# A minibinder on a bacterial MABP domain

The covered surface of the target, a bacterial MABP domain-containing protein, consists of an exposed β-strand, with backbone groups free to pair, and flanking patches rich in phenylalanine and proline. A 64-residue minibinder lays its second strand alongside and its helix nearby. Every structure here is computed, and every gain, loss or tie is an estimate rather than a measurement.

Target sequence: MPNSKLAITNFTIQSIGSAGPQYEHGWEFFPTDLNATVRGNYIYCGFQQGTTDPVTEVNFIAYDGAQSAPIPGWEWSPEDLNKGAKGQYIYMYWRRGNGHKPITSMTFLVTSSSTPPQISGYTQVGCDLNKGAGGEYIWAYYSNTAQPFAFKKELFERA

Starting binder: MKKRIRIKVEATLGKYGNILSIKITFLGKPKEREQQRALDELFEELAEKPPEPGETIEVEVEED

Predicted complex (target, then binder):
């Protein structure tokens, strides 16, 4: 993309029976399995990037009961991120516009801390997506300002 | 008093160089406030240069 600031323009949730995202044309995927507590079912978040109609907000919300419709004003995936496990139902929501800046970066942080750390320039959203399993926690963050690093990738490729 | 905190970083980058996923492992047992200070320093470094695969990064922070 030329001088236009790349933003996230769409999301999808992929639920599959084998480890690792099934990459499809036009989609990138976060490598984090969001359903790590369930063997044999893997859930990955996919995204698209561009400059048109960007996503501006994301959240992950846990409920005591299954949900059949998105929150008014939000897009969602109907896939329960806690599918096949006991406990709450977890859904991903996103929206566009509303005077908010485009999301330019999103990441999942895996730590052993039960308290999500602060990351300057990022908004932490949602609950622990690993549901405390194995002493590891998965926290989601997005930024409306962060830029990719990558200006020195060419040096990395020398042998 | 300052102390050195060692952090193992396992990151996956997207095609435009942003971090899609990052796992943070403290190699000692720093206190919670020391962990946050170490992460502040780490993310400042990562904003300039992505980590090498399996890299251990050392930062200095005020001891708690």
């Amino acid at each position: 993309m030329p001088n236009s600031k790349l933003a996230i323009t769409n999301f999808t949730i992929q639920s599959i029976g084998s480890a690792g995202p099934q990459y499809e044309h036009g989609w990138e995927f976060f490598p984090t399995d969001l359903n790590a507590t369930v063997r044999g079912n893997y859930i990955y978040c996919g995204f698209q990037q561009g400059t048109t109609d960007p996503v501006t907000e994301v959240n992950f919300i846990a409920y005591d009961g299954a949900q059949s419709a998105p929150i008014p004003g939000w897009e969602w995936s109907p896939e329960d991120l806690n599918k096949g496990a006991k406990g709450q139902y977890i859904y991903m929501y996103w929206r566009r516009g509303n005077g908010h800046k485009p999301i330019t970066s999103m990441t999942f942080l895996v730590t052993s801390s039960s308290t999500p750390p602060q990351i300057s320039g990022y908004t932490q959203v949602g609950c622990d997506l690993n549901k405390g399993a194995g002493g590891e926690y998965i926290w989601a963050y997005y930024s409306n300002t962060a830029q990719p690093f990558a200006f020195k990738k060419e040096l990395f490729e020398r042998a | 008093m300052k102390k050195r905190i060692r952090i193992k970083v396992e990151a996956t980058l997207g095609k435009y160089g942003n971090i899609l996923s990052i796992k943070i492992t403290f190699l000692g047992k720093p206190k919670e406030r020391e962990q946050q200070r170490a992460l502040d320093e780490l993310f400042e470094e990562l904003a300039e240069k992505p980590p090498e695969p399996g890299e251990t990064i050392e930062v200095e922070v005020e001891e708690d």

Substitutions are always in the binder. Each variant is made from and compared with the reference, the best design so far.

## The second strand and the loop before it

Problem: What does Y16H+L20E do to the starting design?

Solution: It is predicted to bind far worse, with no reliable placement on the target. Binder Tyr16 originally rests against target Leu6 and Gln49, while binder Leu20 nestles among Phe30, Pro31 and Phe47. Burying glutamate's charge in that hydrophobic patch is probably costly, though histidine may contribute.

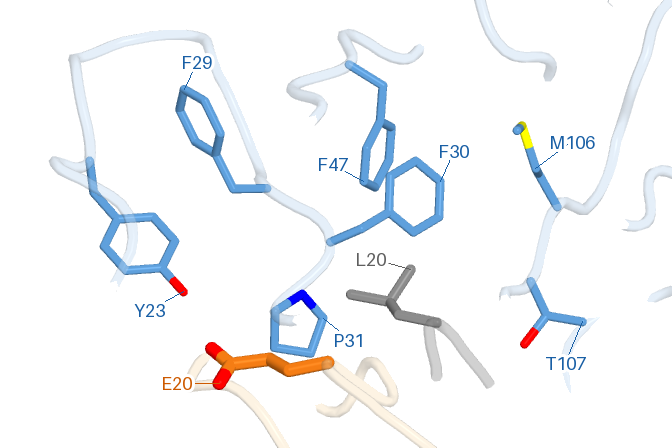
L20E is overlaid on the earlier pose near target Phe30, Pro31 and Phe47, with the old side chain gray, the new one orange and target residues blue. Here and below, any dashes link polar atoms that lie close in one sampled model; a bond that most other predictions lack is treated as absent in the text.

Problem: How does K15R+L20N+I22L fare?

Solution: Predicted affinity is much lower, and the binder shifts. Binder Asn20 still touches target Phe47 but gives up Phe30, Pro31 and its backbone bonds, turning to Glu28 and Gln49. Binder Leu22 lacks isoleucine's contacts with target Leu109 and Val110, and Arg15 loses lysine's hold on Glu28. The new polar bonds apparently cannot replace the original strand pairing and packing.

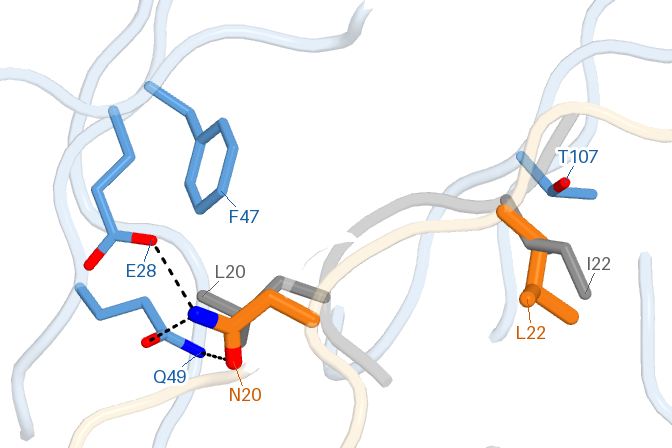
L20N and I22L are shown with target Glu28, Phe47, Gln49 and Thr107.

Problem: What follows from G17N+S21D+I22E?

Solution: These are predicted to destabilize the complex severely, leaving no dependable pose. In the reference, binder Gly17 only grazes the target, Ser21 hydrogen-bonds to target Thr32, and Ile22 lies against Leu109 while pairing with Phe108 and Val110. Two adjacent acids plausibly suit this partly hydrophobic strand poorly.

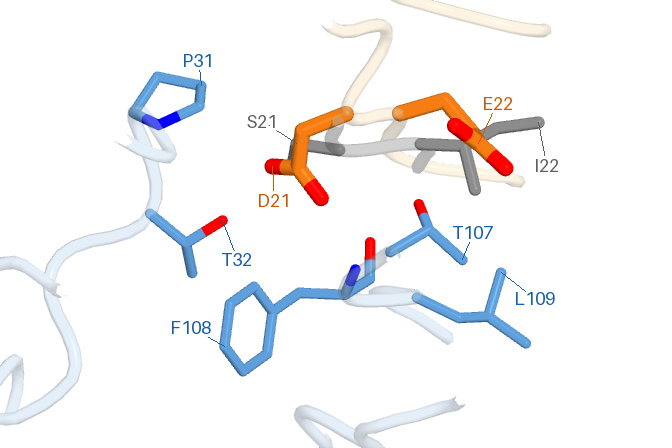
S21D and I22E are overlaid on the earlier pose beside target Pro31, Thr32 and Leu109.

## The strand's end and the helix

Problem: What is the effect of I24V+Q35K?

Solution: The variant is predicted to bind better and becomes the reference. As the pose shifts, binder Val24 keeps its backbone pairing with target Val110 and packs against Thr111 instead of Leu109. Binder Gln35 had no lasting contact, whereas the longer lysine hydrogen-bonds to target Ser112 and touches Ser113. Binder Glu32 also reaches Ser113, while Gln36 leaves Gln118. Anchoring the helix on this polar loop may explain the gain, but neither substitution is tested alone.

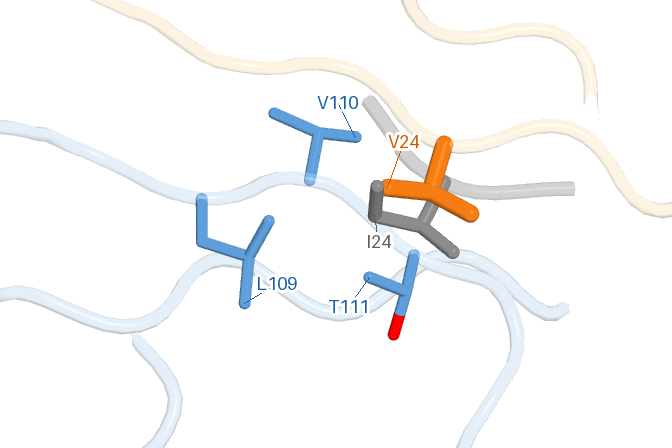
I24V is shown beside target Leu109, Val110 and Thr111.

Problem: Where does K15L+L39F lead?

Solution: Predicted affinity is about the same, so the reference stays. Binder residue 15 bonds to target Glu28 through its backbone, which leucine can do as well as lysine. In the helix, Phe39 retains leucine's contacts with target Thr111 and Pro117 and adds Ser113. The larger ring seems to fit without offering an advantage.

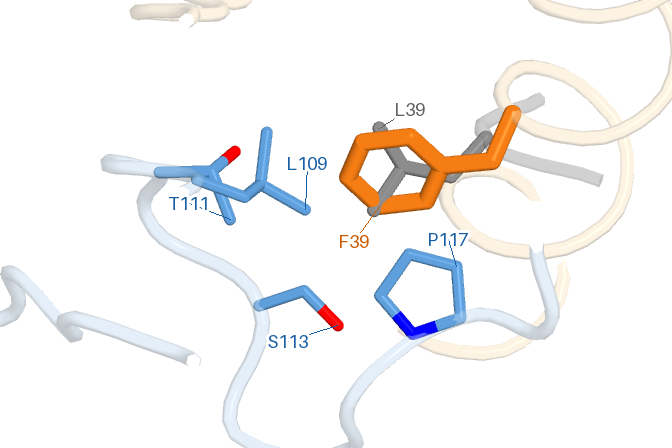
L39F is shown with target Thr111, Ser113 and Pro117.

Problem: How does K8F+L46F compare?

Solution: No real change in binding is predicted. Binder position 8, in the first strand, has no stable contact with either side chain. In the helix, Leu46 touches target Phe151, whereas Phe46 lies against Ile119 and Tyr122, perhaps an even trade of hydrophobic contacts.

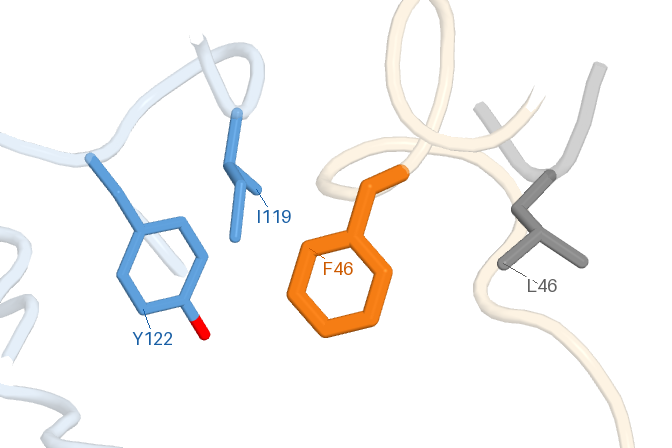
L46F is shown beside target Ile119 and Tyr122.

## Along the strand and its neighbors

Problem: What happens with I19K+I22T?

Solution: The pair is predicted to destabilize the complex greatly. Binder Ile19, just before the second strand, packs against target Phe149 and Phe151; in the shifted pose, lysine merely brushes Glu28. Binder Thr22 loses both the backbone pairing and the contact with target Leu109. Threonine shares isoleucine's branching, so shape of that kind seems insufficient when both positions become polar.

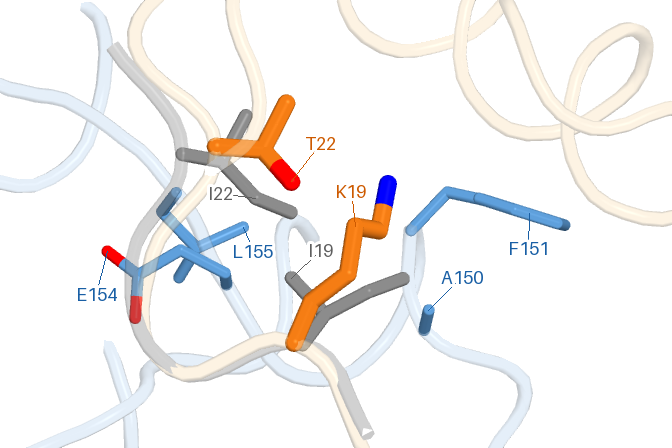
I19K and I22T are shown with target Ala150, Phe151, Glu154 and Leu155.

Problem: What does K23R+Q36N change?

Solution: The variant is predicted to bind about equally well. Like lysine, binder Arg23 lies across target Val110 and forms a salt bridge with Glu136, as suits another long, positive side chain. The shorter Asn36 hydrogen-bonds to target Ser113 instead of Thr115, while binder Glu32 loses Ser113. The polar loop seems to accept alternative partners.

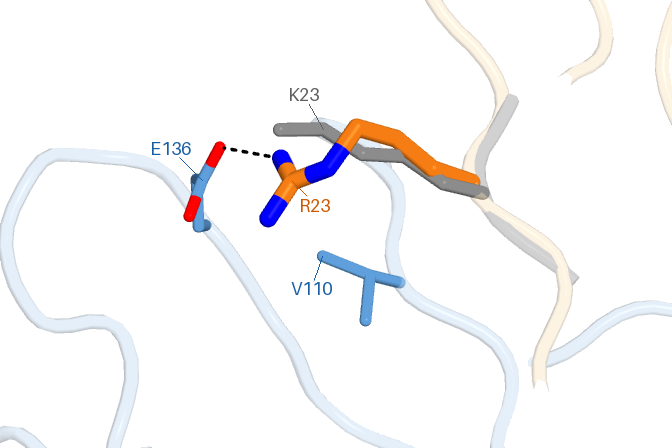
K23R is shown with target Val110 and Glu136.

Problem: How does the complex respond to V9Y+V24M+G54E?

Solution: Predicted affinity is lower. Binder Met24 keeps valine's contacts with target Val110 and Thr111, Tyr9 loses only a faint touch on Phe156, and loop position 54 stays without a steady partner. The pose shifts, bringing binder Ile57 against target Phe156, but the contacts do not explain the decline.

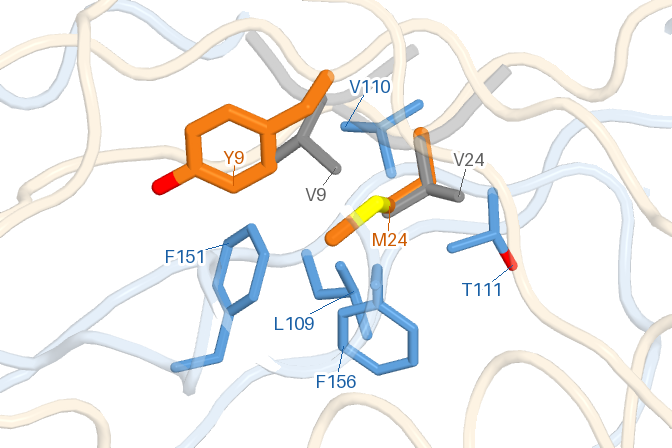
V24M and V9Y are shown with target Val110, Thr111, Phe151 and Phe156.

Problem: What comes of L20S+E32N+P53V?

Solution: The variant is predicted to bind much worse and has no trustworthy pose. Serine is too small and polar to fill binder Leu20's place among target Phe30, Pro31 and Phe47, a likely cause. However, the same variant replaces binder Glu32, which bonds to target Ser113 and Ser114, and Pro53, which rests on Leu155 and Arg158.

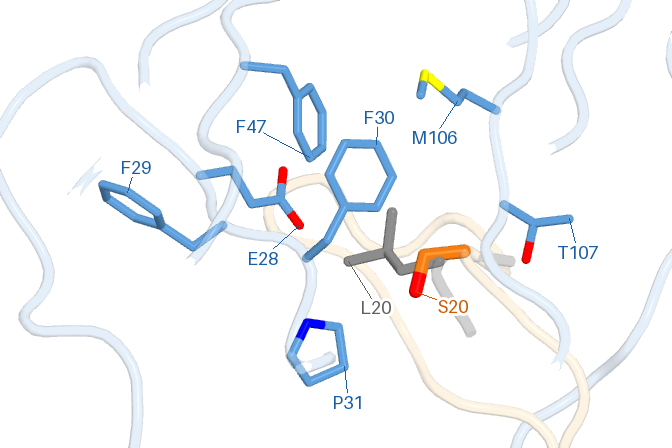
L20S is overlaid on the earlier pose near target Phe30, Pro31 and Phe47.

## The binder's loops and first strand

Problem: What is the outcome of Y16D+E55G?

Solution: Predicted affinity hardly moves. Binder Tyr16 touches target Leu6 and bonds to Asn3 through its backbone; aspartate only skims Leu6 and Gln49. Binder Gly55 gains a backbone bond to target Glu157, where glutamate had no steady contact. Either the effects cancel or both are small, which would point to L20E as the main liability in Y16H+L20E.

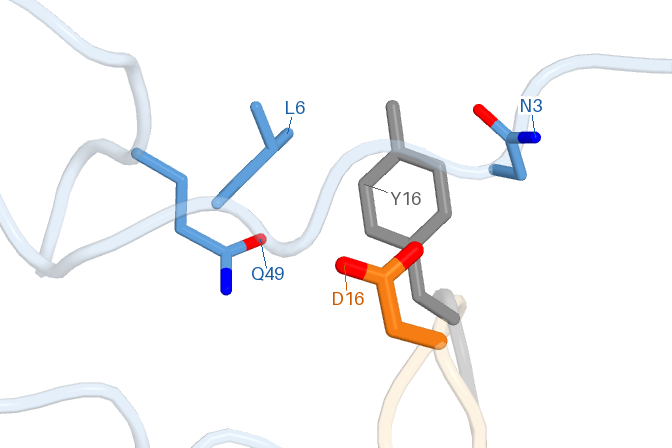
Y16D is shown with target Asn3, Leu6 and Gln49.

Problem: How does E52T+G54K+T56I perform?

Solution: It is predicted to leave the complex about as stable. Binder Thr52 cannot keep glutamate's salt bridge with target Arg158, and positions 54 and 56 make no lasting contact before or after. That bridge seems dispensable, perhaps because water competes for such charges.

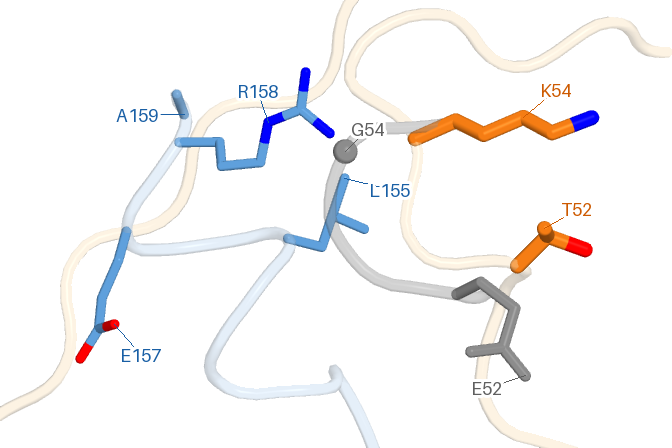
E52T and G54K are shown near target Leu155, Glu157 and Arg158.

Problem: What results from A11V+L13Y+I19P?

Solution: This set is predicted to stabilize the complex and is carried forward as the reference. In a shifted pose, binder Val11 touches target Phe151 where alanine touched Phe156, and Tyr13 keeps leucine's contact with Phe151. Binder Pro19 gives up Phe151 but retains Phe149 and adds a backbone bond to target Thr107; Tyr16 regains Gln49. Proline may stiffen the entry to the strand while staying nonpolar, unlike the earlier lysine, though the credit belongs to the trio.

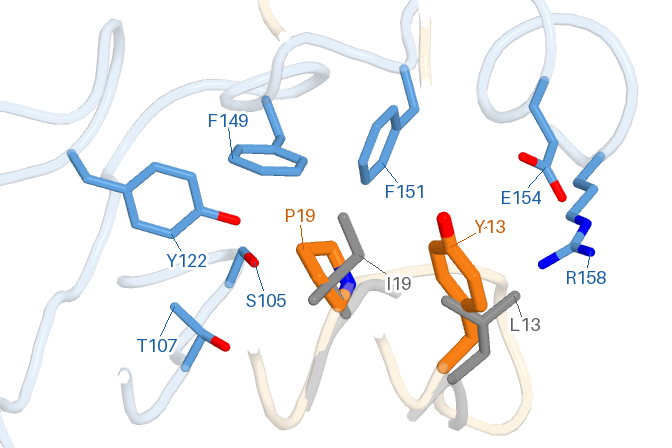
I19P and L13Y are shown with target Thr107, Phe149 and Phe151.

## The helix and its surroundings

Problem: What does Q36H+P50L do?

Solution: The variant is predicted to bind worse. Binder His36 still touches target Thr115 but lacks glutamine's hydrogen bond. In the loop after the helix, Pro50 lies against target Phe151, whereas leucine meets Phe149 instead. Losing the bond, the ring contact or proline's rigidity could each matter.

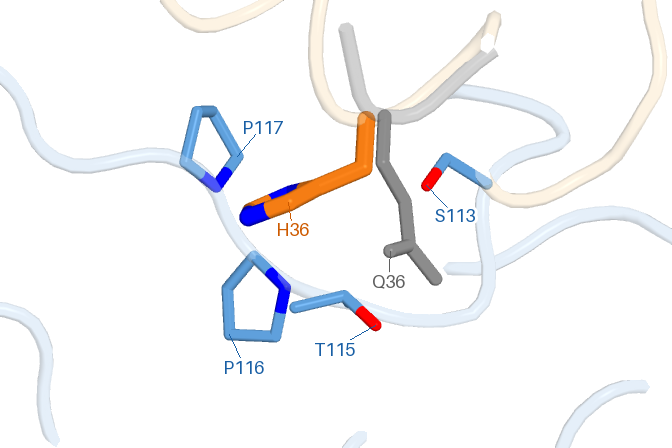
Q36H is shown with target Ser113, Thr115 and Pro117.

Problem: And what about Q36H+D40V+E45I?

Solution: Predicted affinity is essentially unchanged. Here binder His36 touches target Thr115 and bonds to its backbone, although binder Glu32 loses Ser113. Binder Val40 drops aspartate's marginal contacts with target Pro117 and Gln118, and position 45 has no steady contact either way. Since histidine can be accommodated, P50L is the likelier cause of the preceding loss, though it is never isolated.

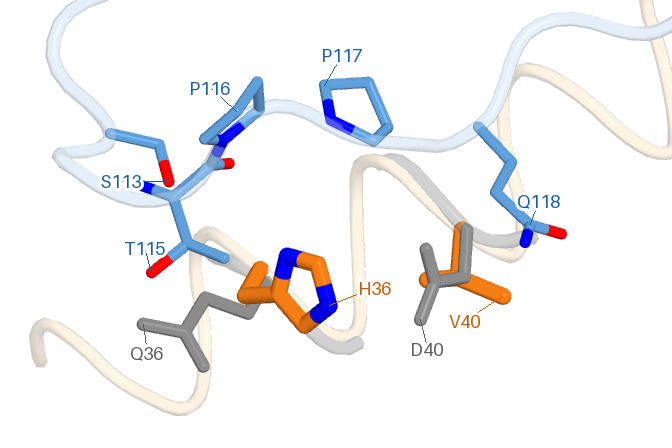
Q36H and D40V are shown near target Thr115, Pro117 and Gln118.

Problem: What is the result of I7M+E41K?

Solution: The design is predicted to bind much as before. Neither binder position, 7 in the first strand or 41 in the helix, engages the target steadily with either side chain, which probably explains why even a charge reversal passes. Contacts around target Thr111 rearrange to no net effect.

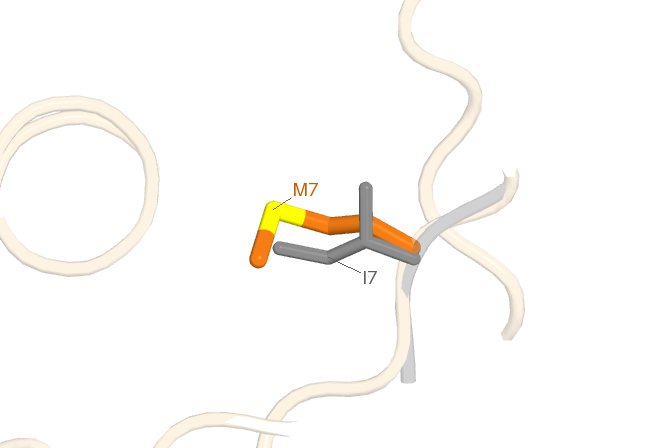
I7M is shown with no target residue close enough to draw.

## What the target wants from a binder

The best design carries A11V+L13Y+I19P+I24V+Q35K and is predicted to bind far better than the start.

Final binder: MKKRIRIKVEVTYGKYGNPLSIKVTFLGKPKEREKQRALDELFEELAEKPPEPGETIEVEVEED

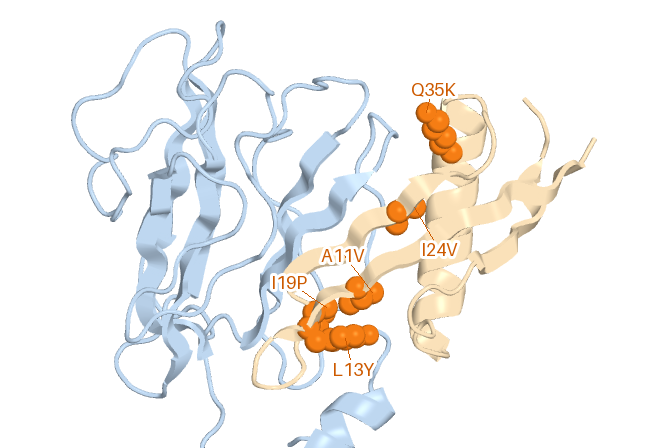
The final complex is shown with the target pale blue, the binder pale orange and side chains differing from the start as orange spheres.

The predictions favor a binder strand, residues 20 to 24, paired with target Thr107 to Val110. They favor leucine at binder position 20, filling the patch of target Phe30, Pro31 and Phe47, and isoleucine at 22, against Leu109. Every variant altering either is predicted to bind far worse, even the one with leucine at 22, although all carry other substitutions too.

Around this core, the models favor nonpolar or aromatic side chains near target Phe149 and Phe151, supplied by binder Val11, Tyr13, Pro19 and Pro50. Compact Val24 and hydrophobic residues at 39 and 43 cover target Thr111, Pro117 and Ile119. The target's Ser112 to Thr115 loop suits hydrogen-bonding partners such as binder Glu32, Lys35 and Gln36, with some latitude at 36.

The predictions argue against charged or polar replacements at binder positions 19, 20 and 22, and suggest little to gain from changing side chains that do not reach the target.